Student: How does a binder grip a helical surface where greasy side chains lie among charged ones? The target here is LafX, from Aeromonas.

Target sequence: MQVLGLARLLLQQAQAGEWEVLKETDARLARFASQMADKHPQSWAAMATTRAEVRALYQSAITLCQHETDRLKGAWQALNGQREGLAAYDEVQQWQ

Starting minibinder, 80 residues: MSEEEEKKKIKKKIKKLIKEAEKLAEEIKKSKDPSDILKGIVVLLKAIFYGDIFWADTLEDLKESEKELKKLIKEAKELL

The predicted pose of the binder on its target:
């Protein structure tokens, strides 16, 4: 398991909407980085390019998750706006 | 006080802040609203991204990580 391979998996899971397994991959990445920093600090310091790529993949996964959050919030608001004149109370409760 | 001792103290603080962010993320996810589940995941991802403890090599980097994590926690509490 290489750290860059795990970071690419993290992004793939975000792209596929597999949020529970994404949490597991995030935890695996954190454990790997901790072990490298503790046991192989010179090698870890020398991996600056790889670490920068991992951070970029994290940023991409965050951006995808934030976009999906914003899309769901916007869809919810649009549906509520269209239904206000028709008093769609029961349907709103179904989604809560 | 040695630099190595100060680094160790800050790393302990950073670990506590990451765990607090994880707890806040779980509280945010208690909503049945799918967007709140995703907001909780965003907090988790940002905790590792800002909590640069696993990537940071210097005392200055560790202090910046602590600062960013405190900011994340403040933002996460506003989502509750």
């Amino acid at each position: 398991m290489q750290v860059l391979g795990l970071a690419r998996l993290l992004l793939q899971q975000a792209q596929a909407g597999e949020w529970e397994v994404l949490k597991e991959t995030d935890a695996r990445l954190a454990r790997f980085a901790s072990q490298m920093a503790d046991k192989h600090p010179q090698s870890w310091a020398a991996m600056a390019t790889t670490r920068a790529e991992v951070r970029a993949l994290y940023q991409s996964a965050i951006t995808l998750c934030q976009h999906e959050t914003d899309r769901l919030k916007g869809a919810w608001q649009a549906l509520n706006g269209q239904r206000e004149g028709l008093a769609a109370y029961d349907e709103v409760q179904q989604w809560q | 006080m040695s630099e190595e001792e100060e680094k160790k103290k800050i790393k302990k603080k950073i670990k506590k802040l990451i765990k607090e962010a994880e707890k806040l993320a779980e509280e945010i996810k208690k909503s049945k609203d799918p967007s709140d589940i995703l907001k909780g995941i965003v907090v988790l991802l940002k905790a590792i991204f800002y909590g640069d403890i696993f990537w940071a090599d210097t005392l200055e980097d560790l202090k910046e990580s602590e600062k960013e994590l405190k900011k994340l926690i403040k933002e996460a509490k506003e989502l509750l």

Tutor: It has to cover the nonpolar patches while accommodating the charges beside them. The starting design uses its second helix, the following loop and a little of its first helix. All structures and binding effects here are computed, not measured. Each mutant is compared with the working design, the best so far.

Student: Would you expect L44F, F54Q and D57E to help this binder engage the target?

Tutor: No, they are predicted to hinder engagement. Binder L44 originally rests on target K23 and F54 on target A33 and S34, while D57 has no steady partner. The mutant cannot be placed reliably, so the cause is unclear.

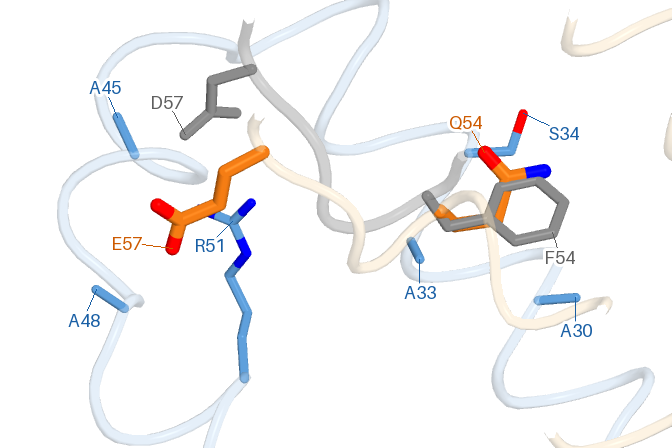
F54Q and D57E near target A33, S34 and R51, with old side chains gray, new ones orange and target residues blue. Dashes in these pictures mark polar contacts in a single prediction; only those that persist from model to model count as bonds in the text.

Student: Does the E26R, L38A, D57P mutant still hold onto the target as well as before?

Tutor: No, it is predicted to hold less well. Its placement is uncertain, but reversing E26's charge would forfeit a salt bridge to target K23, and alanine would cover less of the patch around target W19 than L38 does.

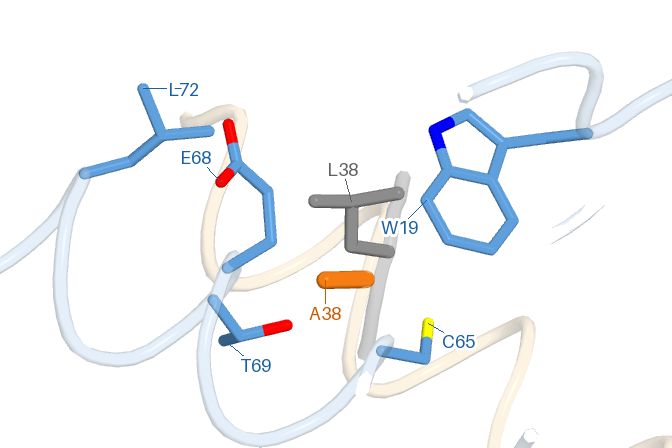
L38A, overlaid on the earlier design's pose, near target W19, C65 and E68.

Student: If K29Q went into the binder, would the complex be more or less stable?

Tutor: Far more stable, by prediction, and this becomes the working design. K29 forms a salt bridge with target E20 but lies near the positive target K23. Glutamine hydrogen-bonds to K23 instead, so relieving repulsion probably outweighs losing the bridge. The binder's loop also settles differently, with F54 now against target A33, W44 and V54.

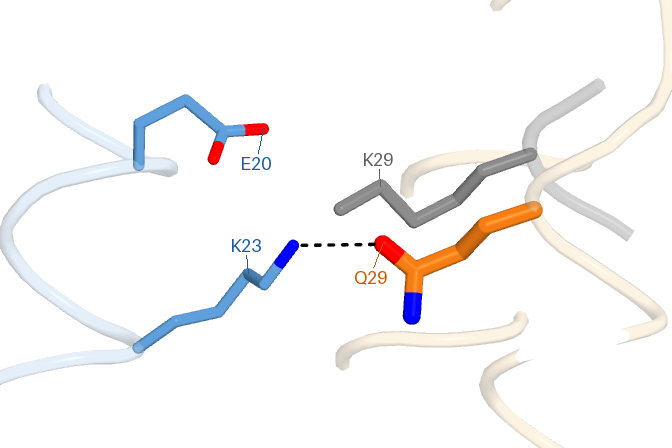
K29Q beside target E20 and K23.

Student: Should V42E, F49I and D52E help engagement?

Tutor: No, predicted engagement is about the same, so they are not kept. Binder E42 hydrogen-bonds to target Q66 but leaves C65, I49 loses a backbone hydrogen bond to target R55, and E52 gains contact with target A33 and S34. Gains and losses may cancel.

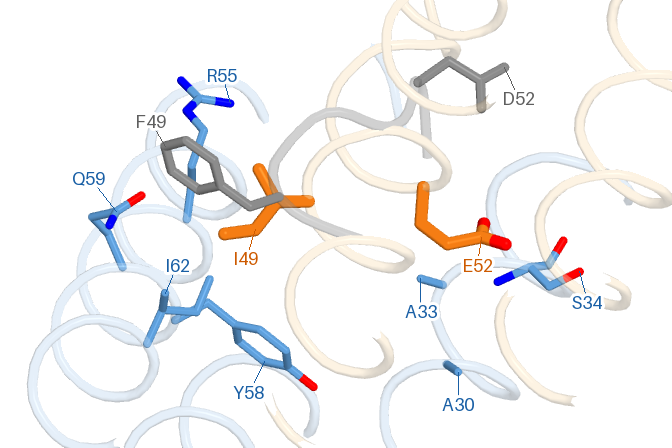
F49I and D52E near target A33, S34, R55 and Y58.

Student: Does the I48Y mutant hold on as well?

Tutor: No, its computed hold is far weaker. Tyrosine keeps isoleucine's contacts with target A30 and Y58 and adds D26, but binder F49 loses its backbone hydrogen bond to target R55. The larger side chain may disturb the helix's seating.

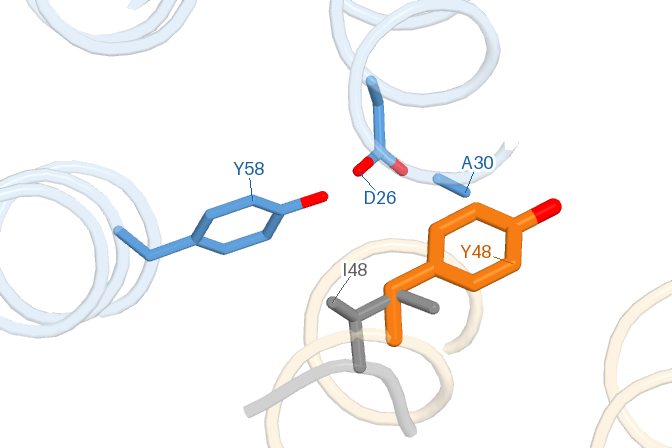
I48Y among target D26, A30 and Y58.

Student: With L38Y, L45V and F54I, would the complex be more or less stable?

Tutor: Much less stable, the prediction says, with no dependable bound arrangement. Binder L38 normally lies against target W19, L45 among target L10, L22, Y58 and I62, and F54 against target W44. Shrinking the latter two could leave gaps, though the replacements are not separated here.

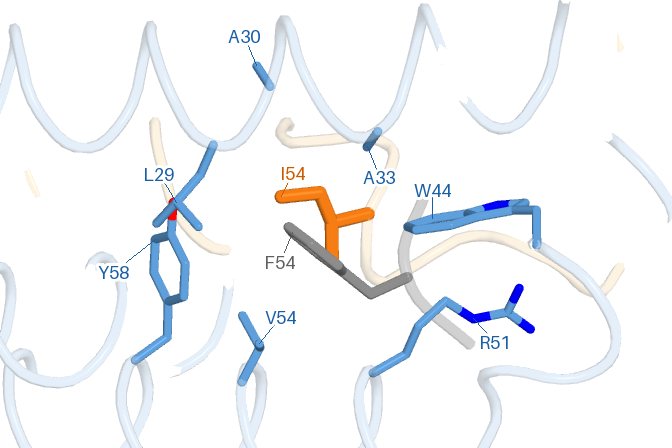
F54I near target A33, W44 and V54.

Student: Would you expect F54D to help?

Tutor: No, it is expected to hinder engagement severely. Aspartate keeps none of phenylalanine's contacts with target A33, W44 and V54, and binder F49, I53 and W55 lose contacts too. A short, charged side chain seems ill suited to this nonpolar patch.

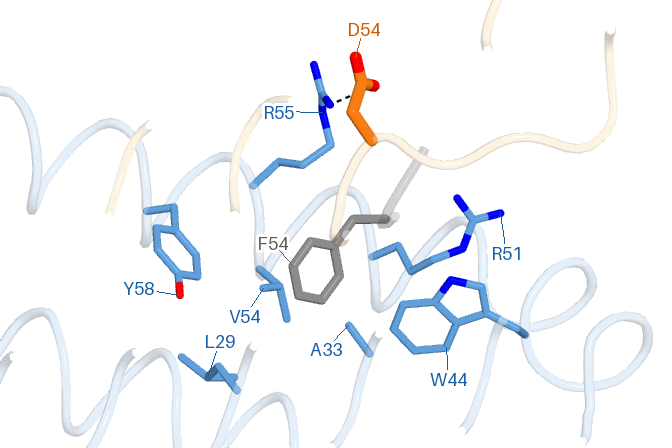
F54D near target A33, W44, R51 and V54.

Student: Does F54W hold onto the target as well as before?

Tutor: No, its predicted hold is weaker. Tryptophan still meets target A33 and V54 and reaches R55, but loses W44 and the backbone hydrogen bond to R51. Shape apparently matters as well as aromatic character.

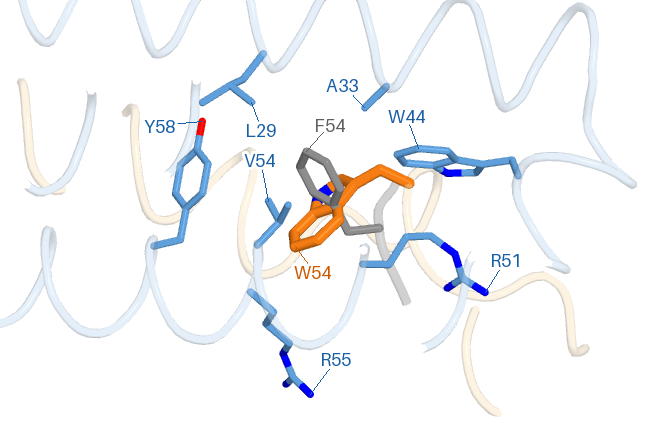
F54W near target A33, W44, V54 and R55.

Student: Would I48A, I53A and F54P make the complex more or less stable?

Tutor: Far less stable, as modelled. A48 keeps target Y58 but loses A30. A53 only grazes the target, where isoleucine lay on its A33 and S34, and P54 trades the patch around target W44 for R55. The combined loss of nonpolar contact is a likely cause.

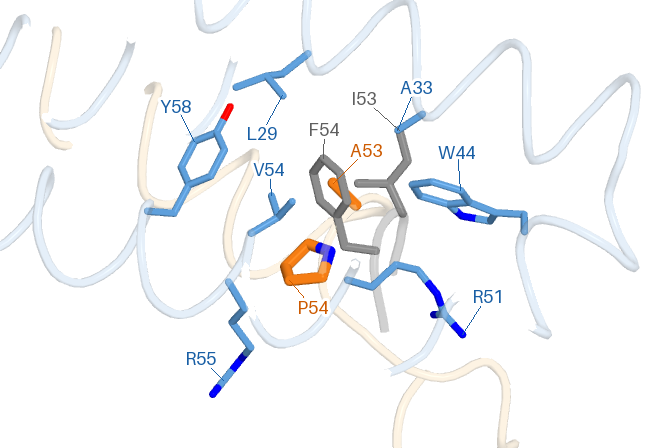
F54P and I53A near target A33, W44 and R55.

Student: Would L38Y, F49Y and I53Y help the binder engage?

Tutor: Yes, they are predicted to help, and all three join the working design. Y38 keeps most of leucine's contacts, including target W19. Y49 retains phenylalanine's contacts and adds a hydrogen bond to target Q59, while Y53 adds a backbone hydrogen bond to target R51. Binder K15 also gains a salt bridge with target D38. No single replacement can take the credit.

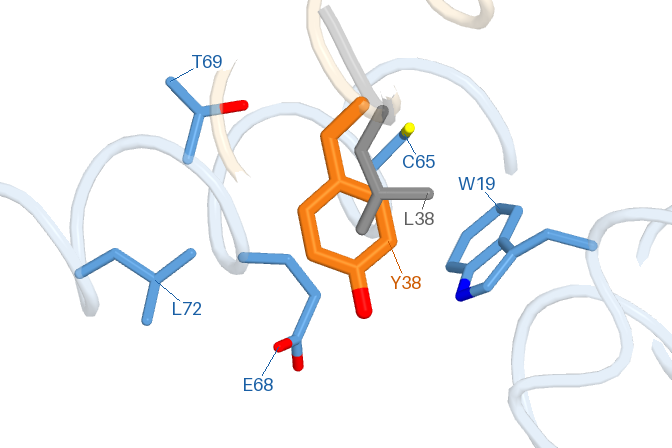
L38Y beside target W19, C65, E68 and L72.

Student: Does the K15N, L44Y, Y53F mutant hold on as well?

Tutor: No, its predicted grip is much weaker. Y44 gains a hydrogen bond to target D26, but N15 loses the bridge to target D38, and F53 only brushes target W44 and R51, Y53's backbone hydrogen-bond partners. Binder L45 and I48 also lose packing, so the harm may be spread out.

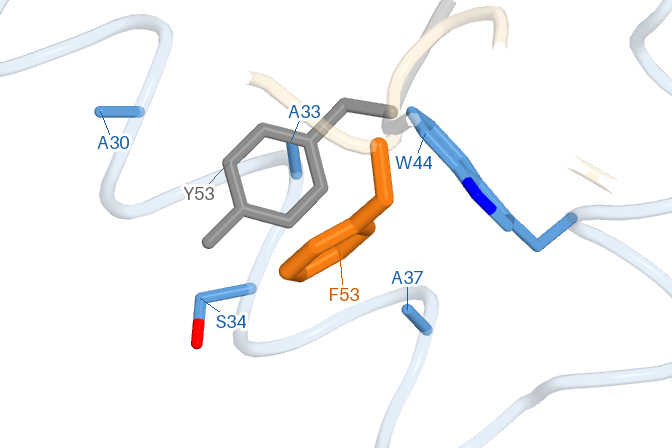
Y53F near target A33, S34 and W44.

Student: If I48W went in, would the complex be more or less stable?

Tutor: Less stable, by prediction. Tryptophan leaves target A30, reaches L22 and K23, and hydrogen-bonds to D26. Those contacts alone don't explain the decline, but together with I48Y, the result suggests that large rings fit poorly here.

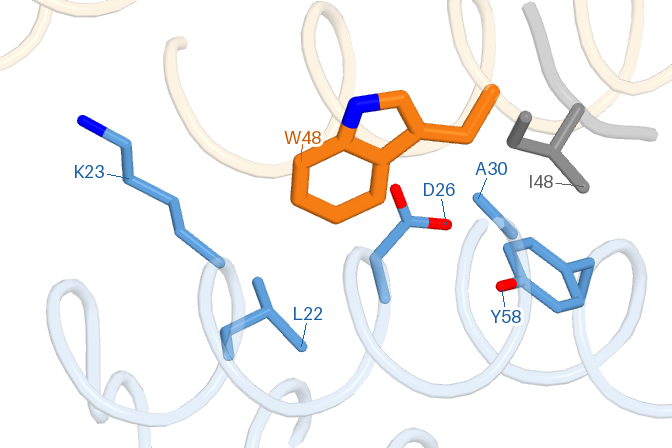
I48W among target L22, K23, D26, A30 and Y58.

Student: Would you expect Y38I, K39Q and L44V to help?

Tutor: No, predicted engagement is far poorer. I38 loses target L72, and V44 leaves target K23 and scarcely reaches D26, while Q39 keeps target T69. Binder L45 also loses target L22. The shorter side chains may loosen packing along the helix.

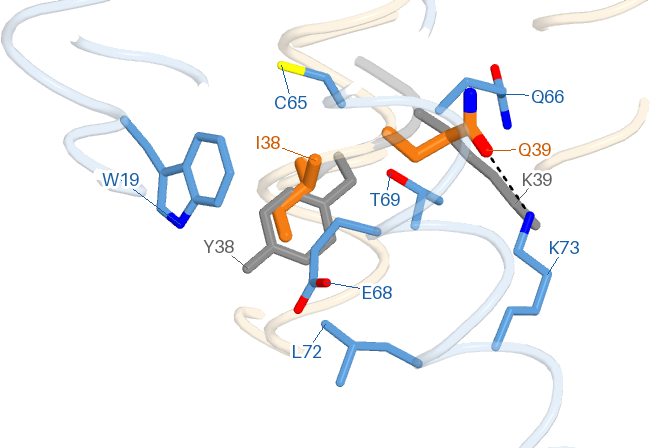
Y38I and K39Q near target W19, T69 and L72.

Student: With L45Y, Y53Q and F54D, does the binder hold on as well?

Tutor: No, it is expected to hold far less well, and its position is unresolved. F54D was already damaging alone. Tyrosine may also crowd L45's pocket by target L10 and L22, and glutamine removes the ring beside target A33 and S34.

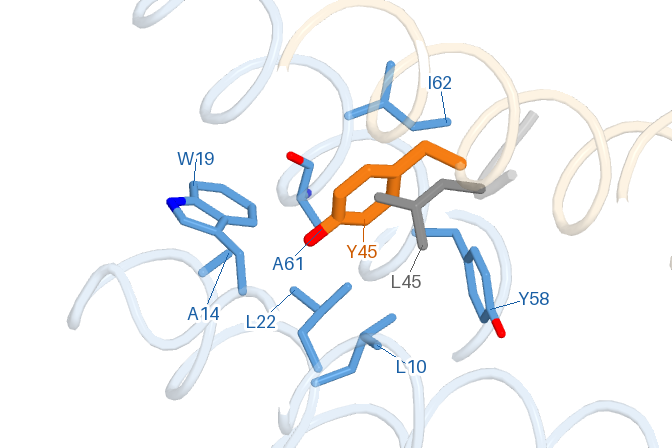
L45Y, overlaid on the earlier design's pose, among target L10, L22, Y58 and I62.

Student: Would Y38F leave the complex more or less stable?

Tutor: About equally stable in the prediction, so Y38 stays. Phenylalanine covers the same target W19, C65, E68 and L72 and adds T69. The hydroxyl therefore seems dispensable.

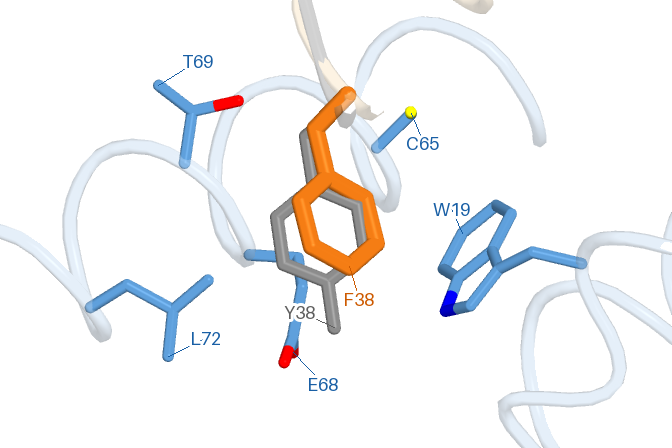
Y38F beside target W19, C65, T69 and L72.

Student: Should Q29K, I48V and F54E help engagement?

Tutor: No, they are predicted to hinder it greatly. No trustworthy pose emerges, but they would return positive charge beside target K23, trim the side chain facing target A30 and Y58, and put an acid on the patch around target W44.

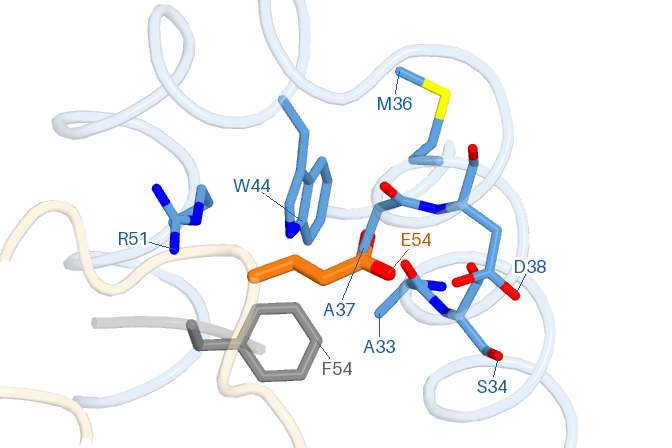
F54E, overlaid on the earlier design's pose, near target A33, W44 and R51.

Student: Does Q29K alone hold on as well as the working design?

Tutor: No, its computed hold is far weaker. The hydrogen bond to target K23 gives way to neighbouring like charges. The binder shifts, separating its K15 from target D38 and its L45 from target L10. This mirrors K29Q and supports repulsion as the explanation.

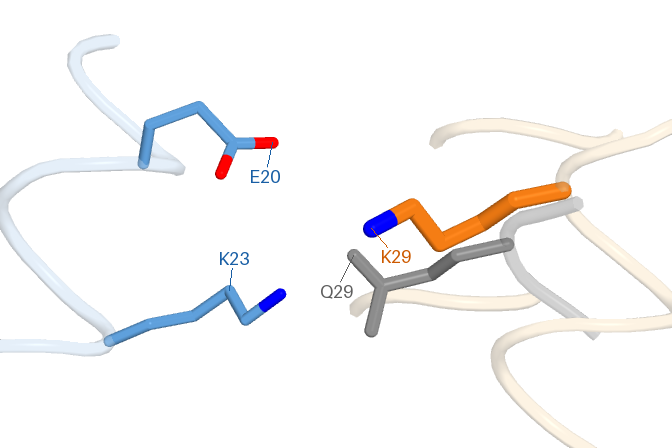
Q29K beside target E20 and K23.

Student: If Y38F, I41V and F54S went in, would the complex be more or less stable?

Tutor: Much less stable, as predicted, with no reliable placement. Y38F alone changes little, so suspicion falls on shortening I41, which meets target W19 and C65, and on removing F54's ring from target W44.

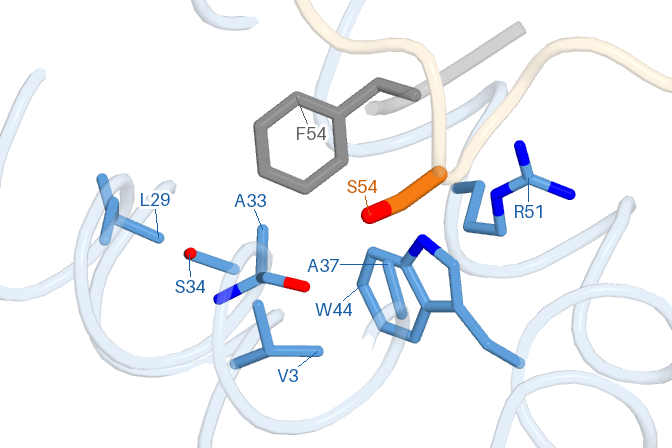
F54S, overlaid on the earlier design's pose, near target A33, W44 and R51.

Student: Which design comes out best overall?

Tutor: The one carrying K29Q, L38Y, F49Y and I53Y. It is predicted to bind far better than the start, with a confidently modelled interface.

Its sequence: MSEEEEKKKIKKKIKKLIKEAEKLAEEIQKSKDPSDIYKGIVVLLKAIYYGDYFWADTLEDLKESEKELKKLIKEAKELL

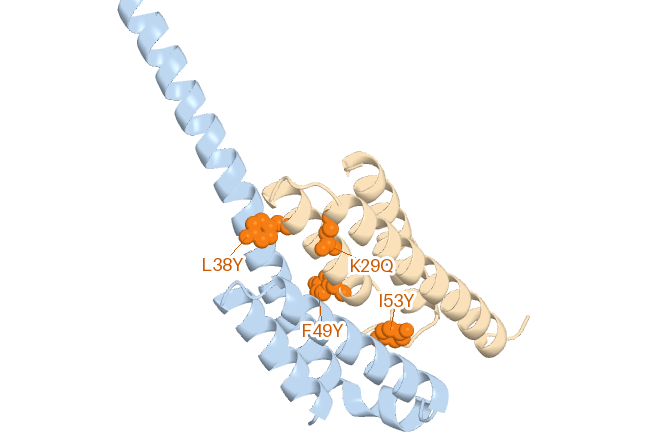
The whole final complex, with the target pale blue, the binder pale orange and side chains that differ from the start as orange spheres.

Student: So what does this target want from a binder?

Tutor: The predictions favor a closely fitted nonpolar face on the binder's second helix. Tyrosine or phenylalanine at 38 joins I41 against target W19 and C65, L45 sits among target L10, L22 and Y58, and isoleucine at 48 does better than a large ring. In the loop, phenylalanine at 54 suits target A33, W44 and V54 better than aspartate or tryptophan.

Around that core, they favor neutral, hydrogen-bonding glutamine at binder position 29, beside target K23. Tyrosines at 49 and 53 and the bridge from K15 to target D38 also appear useful, though that evidence, like the evidence for I41 and L45, comes from combined replacements. The clearest things to avoid are lysine at 29, bulky aromatics at 48, and small or charged side chains at 54.